The starting design was a helical minibinder of 77 residues, set against an archaeal DNA methylase N-4/N-6 domain-containing protein.

Target sequence: MVLTESWTLRKHWACGRSMAQYKGGYPAGFLQRLDKKIGLKGKRVLTLFCGSSDYGDTLDIKHEVNPTYVADCRGRFMMGKTDFYDRVIADPPYDSQNITYSDKLYKEKVVKPYSFVKEAVRVCKPNGLICILHQLVYKTLEGTERYAVIPITTGPNQRIRVLNIFKKLKQ

Starting binder: NKKKIKELARQVLETTDLRKAARLIIEASKLSPDGDDRNFANDLEEQLEEAIESGEEKEFLESNEMVIRLKAQMFLQ

Predicted complex (target, then binder):
Amino acid sequence: MVLTESWTLRKHWACGRSMAQYKGGYPAGFLQRLDKKIGLKGKRVLTLFCGSSDYGDTLDIKHEVNPTYVADCRGRFMMGKTDFYDRVIADPPYDSQNITYSDKLYKEKVVKPYSFVKEAVRVCKPNGLICILHQLVYKTLEGTERYAVIPITTGPNQRIRVLNIFKKLKQ
Amino acid sequence: NKKKIKELARQVLETTDLRKAARLIIEASKLSPDGDDRNFANDLEEQLEEAIESGEEKEFLESNEMVIRLKAQMFLQ
């Protein structure tokens, strides 16, 4: 996907700061904007690293957030769910300054950006969409093509997030 | 360090050399008192290093040019 300076300025989302009690919640309005752009309602959705989100089936390593699945999505999970979801949404932990959080849960200071993508692609249906909310533009995931790149800004203190959307290729 | 951060951010916006822009925004972000900015710097630095080692530096820098320049614009606000 080629980004231009003019196109980028018109295509970014200005979202509110997350109101989640835990760090890593989605920017305010994120799911509503995502639904408008790609359709989530009525679709089979998996939310990885779900935190406080309860949208669709949810997965988090932290049982306290009561996910549908308590698992580490960097390893193989849900063995019977290959090509199952229409949408996979991931917001992996990104805050290295919260080392205790990442060390306790993931045995690393920061979840590696590409550590979960192979499984995310596996569980997504062909023509399904994989959405990764992170700090940088991801390279095109194996077995996919890039669908969209959307910068997201959140109020004062100017945290920038990038929504990377990939479409799983047909076999 | 606000003055230095802004000076570096101006240089990011002035250069056409994306490798230089990336190194400058990494330096600026590491100087920030904000942990999110330092995390951004560490992530960008690590991924750039991996892209260089794999021969993908140009594609990586071009894909992330918008993020790099937007980060600089945010430092200048």
């Amino acid at each position: 996907m080629v980004l231009t300076e003019s196109w980028t300025l018109r295509k970014h989302w200005a979202c509110g700061r997350s109101m989640a009690q835990y760090k890593g919640g989605y920017p305010a309005g994120f799911l509503q904007r995502l639904d408008k752009k790609i359709g989530l309602k009525g679709k089979r959705v998996l939310t990885l690293f779900c935190g406080s989100s309860d949208y669709g089936d949810t997965l988090d390593i932290k049982h306290e957030v009561n996910p549908t699945y308590v698992a580490d999505c960097r390893g193989r999970f849900m063995m019977g769910k290959t090509d199952f979801y229409d949408r996979v949404i991931a917001d992996p932990p990104y805050d290295s300054q919260n080392i205790t959080y990442s060390d306790k849960l993931y045995k690393e200071k920061v979840v590696k950006p590409y550590s979960f993508v192979k499984e995310a692609v596996r569980v997504c249906k062909p023509n399904g969409l994989i959405c990764i909310l992170h700090q940088l533009v991801y390279k095109t995931l194996e077995g996919t093509e890039r669908y969209a790149v959307i910068p997201i800004t959140t109020g004062p203190n100017q945290r920038i997030r990038v929504l990377n959307i990939f479409k799983k290729l047909k076999q | 360090n606000k003055k230095k951060i802004k000076e570096l951010a101006r240089q990011v916006l002035e250069t056409t050399d994306l490798r230089k822009a990336a190194r400058l925004i990494i330096e600026a972000s590491k100087l920030s008192p904000d942990g999110d900015d330092r995390n951004f710097a560490n992530d960008l630095e690590e991924q750039l290093e991996e892209a260089i080692e794999s021969g993908e530096e140009k594609e990586f820098l071009e894909s992330n040019e918008m993020v790099i320049r937007l980060k600089a614009q945010m430092f200048l606000q």

All structures and outcomes here are model predictions, untested by experiment.

The binder sat on a mostly loop-built surface, using its third and fourth helices. From helix 3, Phe40, Leu44 and Gln47 gathered around the target's Leu136, Asn39 and Asp43 hydrogen-bonded to its Gln135, and Asp36 paired with its Arg159. Helix 4 ran from the target's Lys139 and Val137 across Pro151 to Ile160. Each mutation was made on the best design so far, the incumbent.

## Trial 1: L24A

The binder's Leu24, in helix 2, had no steady contact with the target. Under the L24A variant, the predicted interaction was essentially unaffected, and leucine stayed. Alanine made no contact either, so the trimming apparently cost the interface nothing.

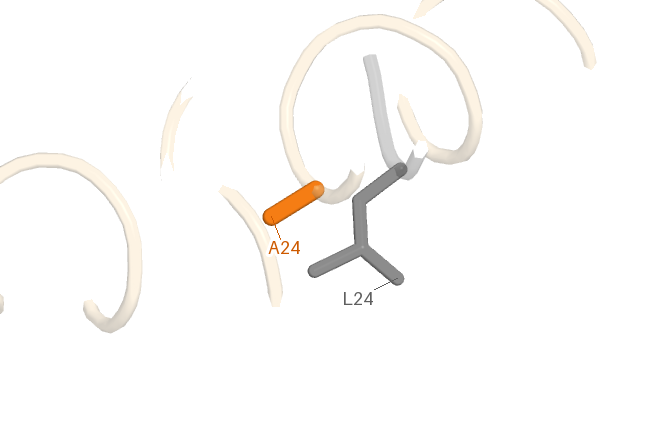
Close-up of L24A, with the old side chain gray and the new one orange; target residues, blue in these views, are too distant to appear. Here and below, any dashes link polar atoms that lie close in one sampled model; a bond that most other predictions lack is treated as absent in the text.

## Trial 2: R38M

Arg38, in helix 3, only grazed the target's Gln97. What happened to modelled binding with R38M was that it stayed put, leaving the incumbent in place. Methionine found no lasting partner, and a new contact between the binder's Leu13 and the target's Leu3 brought no evident benefit.

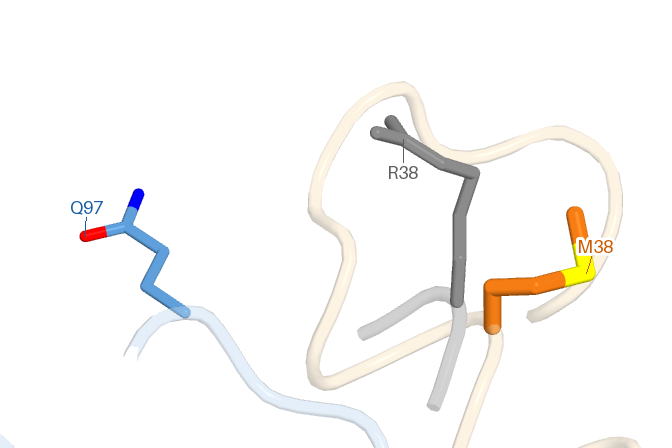
R38M beside the target's Gln97.

## Trial 3: L44I

Leu44, in helix 3, packed against the target's Leu136. The predicted interface after L44I was less stable, and the mutation was dropped. Isoleucine still reached Leu136, so the contacts do not explain the loss. Branching at the beta carbon may have suited the helix or the local packing less well.

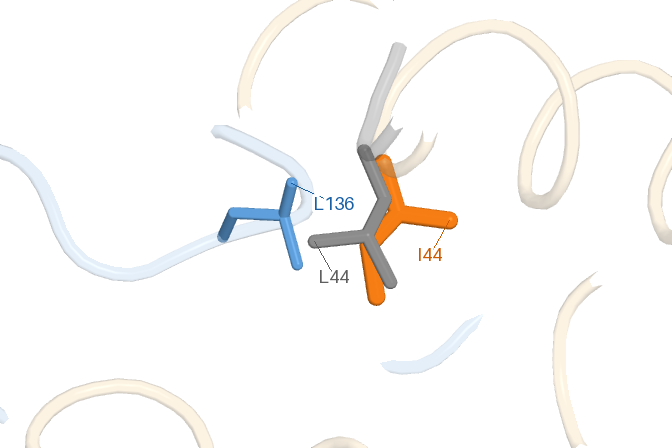
L44I with the target's Leu136.

## Trial 4: F40M

Phe40, one turn earlier, lay against the target's Gln135 and Leu136. With F40M, the expected affinity decreased, so phenylalanine was kept. Methionine touched Gln135 but not Leu136, and the binder's Asp43 lost its hydrogen bond to Gln135. A flexible chain probably filled this space less well than a broad, rigid ring.

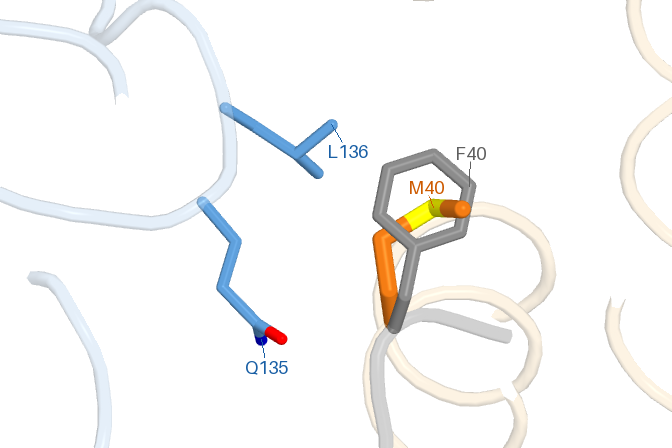
F40M with the target's Gln135 and Leu136.

## Trial 5: K71E

Lys71, in helix 4, rested on the target's Ile160. Under the K71E variant, the interaction was predicted to be favoured, and this became the incumbent.

Glutamate packed against the target's Arg159 and formed a salt bridge with it. The binder's Phe40 also reached Arg159 as Asp36 stopped packing there, and Met74 picked up the target's Pro156. The likeliest reason for the gain was the charge reversal, which replaced a positive group near the arginine with a complementary one.

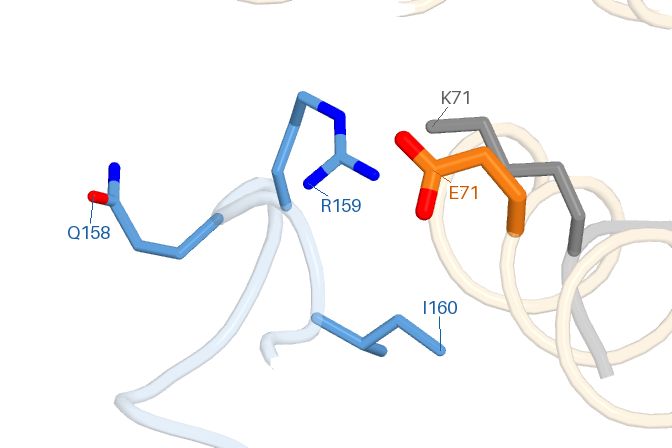
K71E with the target's Gln158, Arg159 and Ile160.

## Trial 6: N39Q

In the new incumbent, Asn39 of helix 3 packed on the target's Asp95 and hydrogen-bonded to it. Predicted binding went down with N39Q, which was set aside. Glutamine lay on the target's Val110 instead, while the binder's Asp36 came up against Asp95, like charge to like. The extra methylene seems to have carried the amide past its partner.

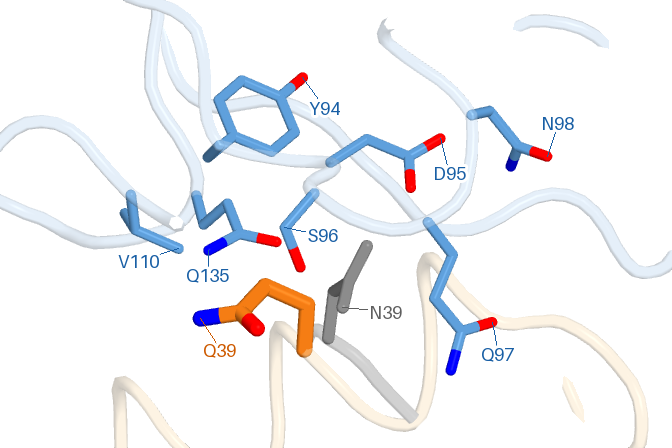
N39Q among the target's Tyr94, Asp95, Ser96 and Val110.

## Trial 7: F60R

Phe60, in helix 4, made only glancing contact with the target's Leu136. The modelled interface after F60R was far less stable, and the incumbent stood.

Arginine hydrogen-bonded to the backbone of the target's Val137, but it also lay against Lys139 and close to Arg146, both positive. The binder's Asp36 gained a backbone hydrogen bond with Gln135, while Asp43 lost its bond to that residue and Asn64 came off Leu136. Repulsion and disturbed packing probably outweighed the new bonds.

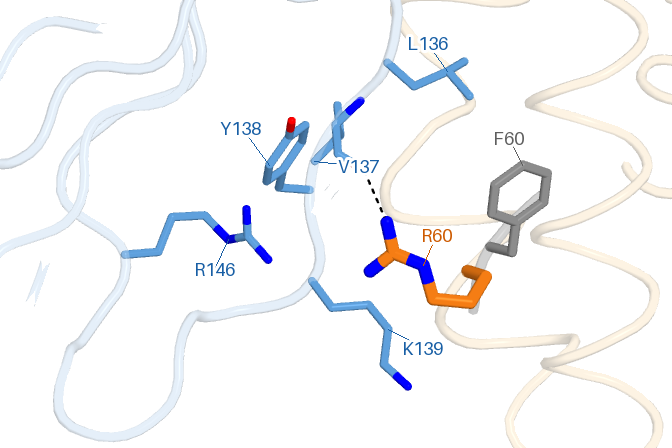
F60R near the target's Leu136, Val137, Lys139 and Arg146.

## Trial 8: D36F

Asp36, early in helix 3, now formed a salt bridge with the target's Lys23. With D36F, the computed affinity held about level, and aspartate was retained. The ring merely brushed the target's Tyr94, Gln135 and Arg159. The salt bridge was apparently dispensable, consistent with an aspartate whose partners shifted between models.

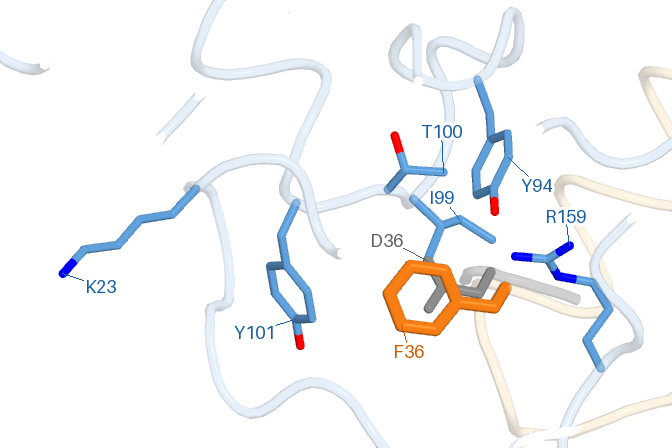
D36F with the target's Lys23, Tyr94 and Arg159.

## Trial 9: Q73W

Gln73, late in helix 4, packed on the target's Trp7. Under the Q73W variant, the modelled interaction was disfavoured, so glutamine remained. The new indole lay on the target's Glu5 rather than Trp7. Although the binder's Asp36 returned to Arg159, Glu71 stopped packing on that arginine and Met74 left Pro156, suggesting that the bulky ring had nudged this end of the helix out of position.

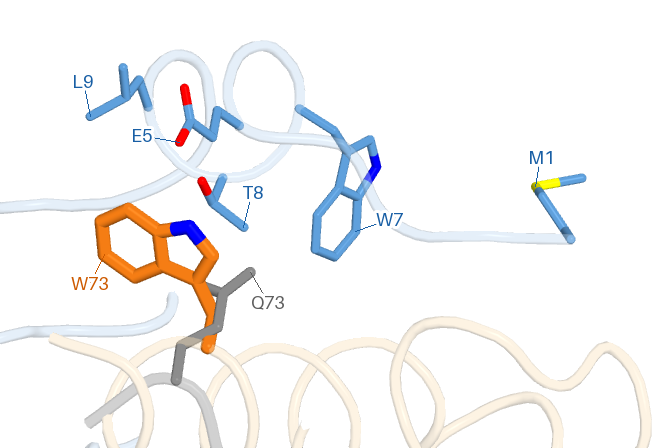
Q73W near the target's Glu5 and Trp7.

## Trial 10: N39Y

This mutation put an aromatic ring in place of the binder's Asn39, the hydrogen-bond partner of the target's Asp95. Predicted binding fell sharply with N39Y, and it was discarded. Tyrosine spread across the target's Tyr94, Asp95, Val110 and Gln135, but the hydrogen bond was gone and the binder's Gln47 lost Leu136. Broader contact seemingly could not replace a well-placed polar group.

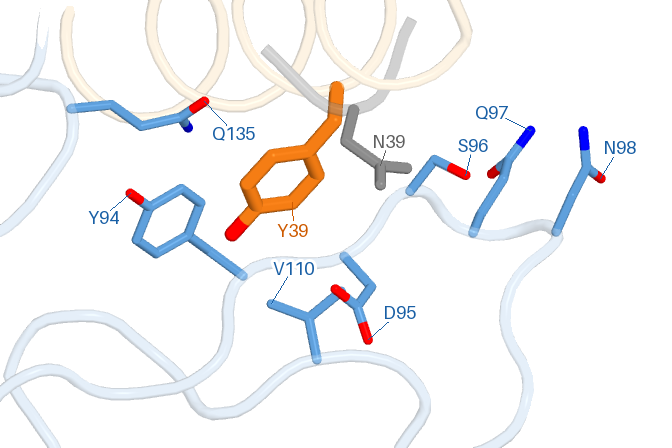
N39Y among the target's Tyr94, Asp95, Val110 and Gln135.

## Trial 11: N39R

Here the same asparagine facing the target's Asp95 became a long, positive side chain. The interface after N39R was predicted to be much less stable, and Asn39 stayed. Arginine formed no salt bridge with Asp95 and packed only on Ser96, while the binder's Met74 lost Pro156. Glutamine, tyrosine and arginine were all larger than asparagine and all lost its hydrogen bond, which suggested a site needing a short polar residue.

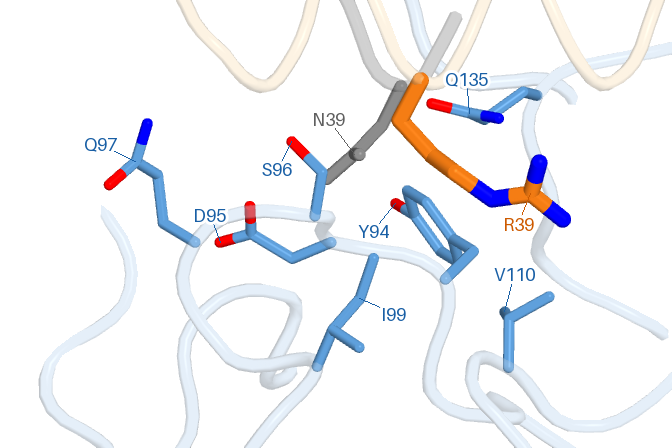
N39R with the target's Asp95, Ser96 and neighbouring residues.

## Trial 12: E46D

Glu46, in helix 3, made a salt bridge to the target's Lys112. With E46D, the expected affinity scarcely moved, and the incumbent was unchanged. The shorter acid had no steady partner, while the binder's Asn39 gained hydrogen bonds to the target's Ser96, including its backbone. Either the bridge was worth little or those bonds compensated.

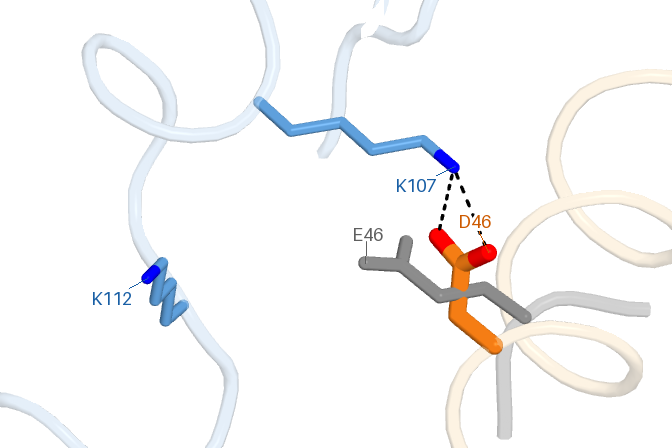
E46D near the target's Lys107 and Lys112.

## Trial 13: D43L

Asp43, in the middle of helix 3, hydrogen-bonded to the target's Gln135. Under the D43L variant, the computed interaction was favoured, and it joined K71E in the incumbent.

Leucine packed against the target's His134, Gln135 and Leu136, although the binder's Met74 slipped off Pro156. A carboxylate is costly to strip of water, and its hydrogen bond may not have repaid that cost beside Leu136. Leucine removed the charge and extended the greasy face formed by the binder's Phe40 and Leu44.

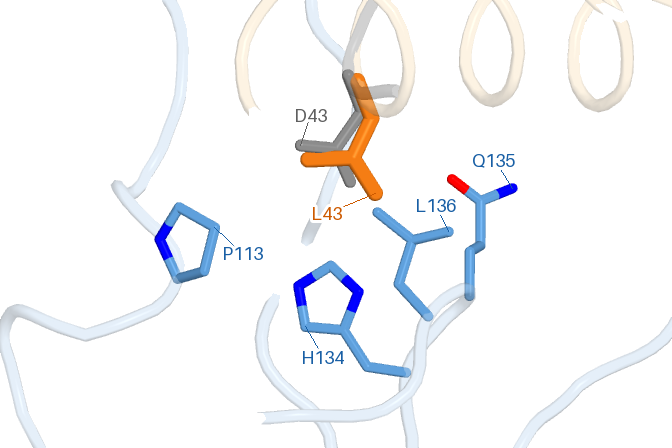
D43L with the target's Pro113, His134, Gln135 and Leu136.

## Trial 14: N64F

Asn64, in helix 4, packed on the target's Leu136 and Val137 and hydrogen-bonded to the backbone of Val137. Modelled binding dropped steeply with N64F, which was not kept. The variant could not be placed reliably on the target, so its contacts were unknown. Phenylalanine cannot make that hydrogen bond, and was probably too large for so close an approach.

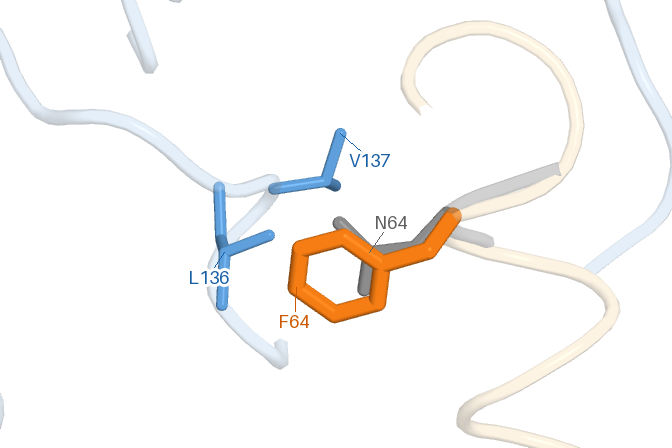
N64F laid onto the earlier design's pose, beside the target's Leu136 and Val137.

## Trial 15: L43V

This mutation shortened the binder's Leu43, which lay on the target's His134, Gln135 and Leu136. The predicted interface after L43V was about as stable as before, and leucine stayed. Valine only skimmed those residues and Tyr94, while the binder's Asn39 bonded to the Tyr94 backbone and Met74 regained Pro156. Since the smaller residue served as well, the earlier gain may have owed more to removing aspartate than to leucine's particular fit.

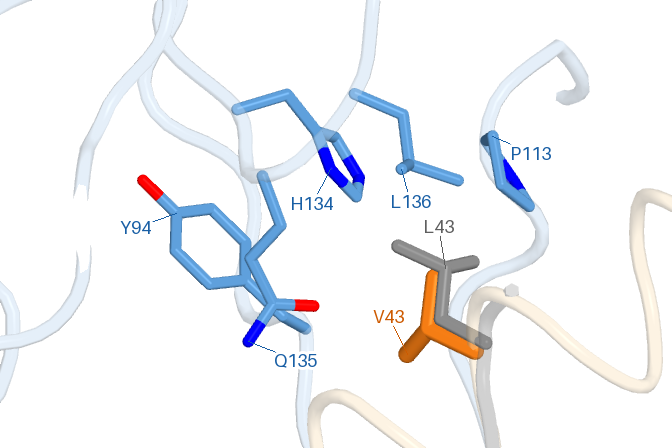
L43V with the target's Tyr94, His134, Gln135 and Leu136.

## Trial 16: D34G

Asp34, in the loop before helix 3, lightly touched the target's Asn157. With D34G, the predicted affinity increased, and the mutation was carried forward.

Glycine made no steady contact, and the binder's Met74 settled back on Pro156. That contact had also returned with L43V without benefit, so it was a weak explanation. Glycine may instead have let the loop turn more comfortably, or removed an unhelpful charge.

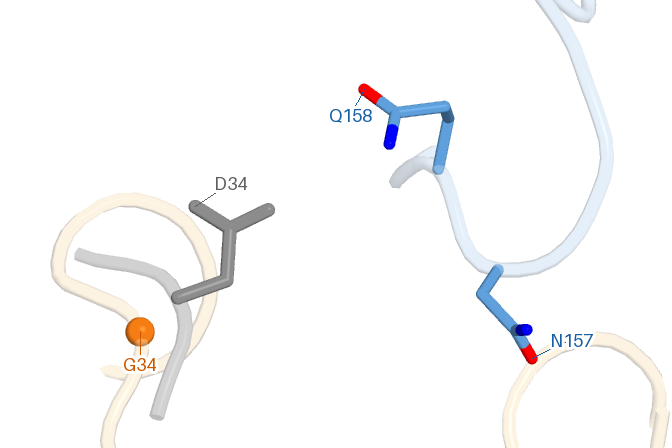
D34G near the target's Asn157 and Gln158.

## The resulting design

The best design carried K71E, D43L and D34G. It was predicted to bind far better than the start, with a confidently modelled interface.

Final binder: NKKKIKELARQVLETTDLRKAARLIIEASKLSPGGDDRNFANLLEEQLEEAIESGEEKEFLESNEMVIRLEAQMFLQ

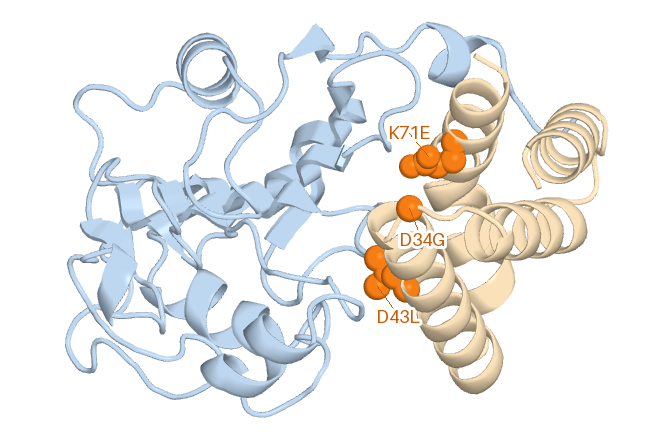
The whole final complex, with the target pale blue, the binder pale orange and the side chains that differ from the start as orange spheres.

## What this target wants

The predictions favoured a hydrophobic face around the target's Gln135 and Leu136: phenylalanine over methionine at binder position 40, leucine over isoleucine at 44, and leucine or valine rather than aspartate at 43. On either side, they favoured short amides, with Asn39 at the target's Tyr94–Ser96 loop and Asn64 at the Val137 backbone. Every larger residue tried at those positions fared worse.

Near the target's Arg159, the models preferred glutamate to lysine at binder position 71, and the binder's Asp37 also paired with that arginine in the final complex. Glycine was favoured in the loop at 34. The binder's Met66, Val67, Leu70 and Met74 covered the target's Pro151, Pro156 and Ile160, and Glu56 paired with Lys139, though none of these was varied.

The changes tried at binder positions 24, 36, 38 and 46 made little predicted difference. The models argued against bulk at 39, 64 and 73, and against positive charge at 60, beside the target's Lys139 and Arg146.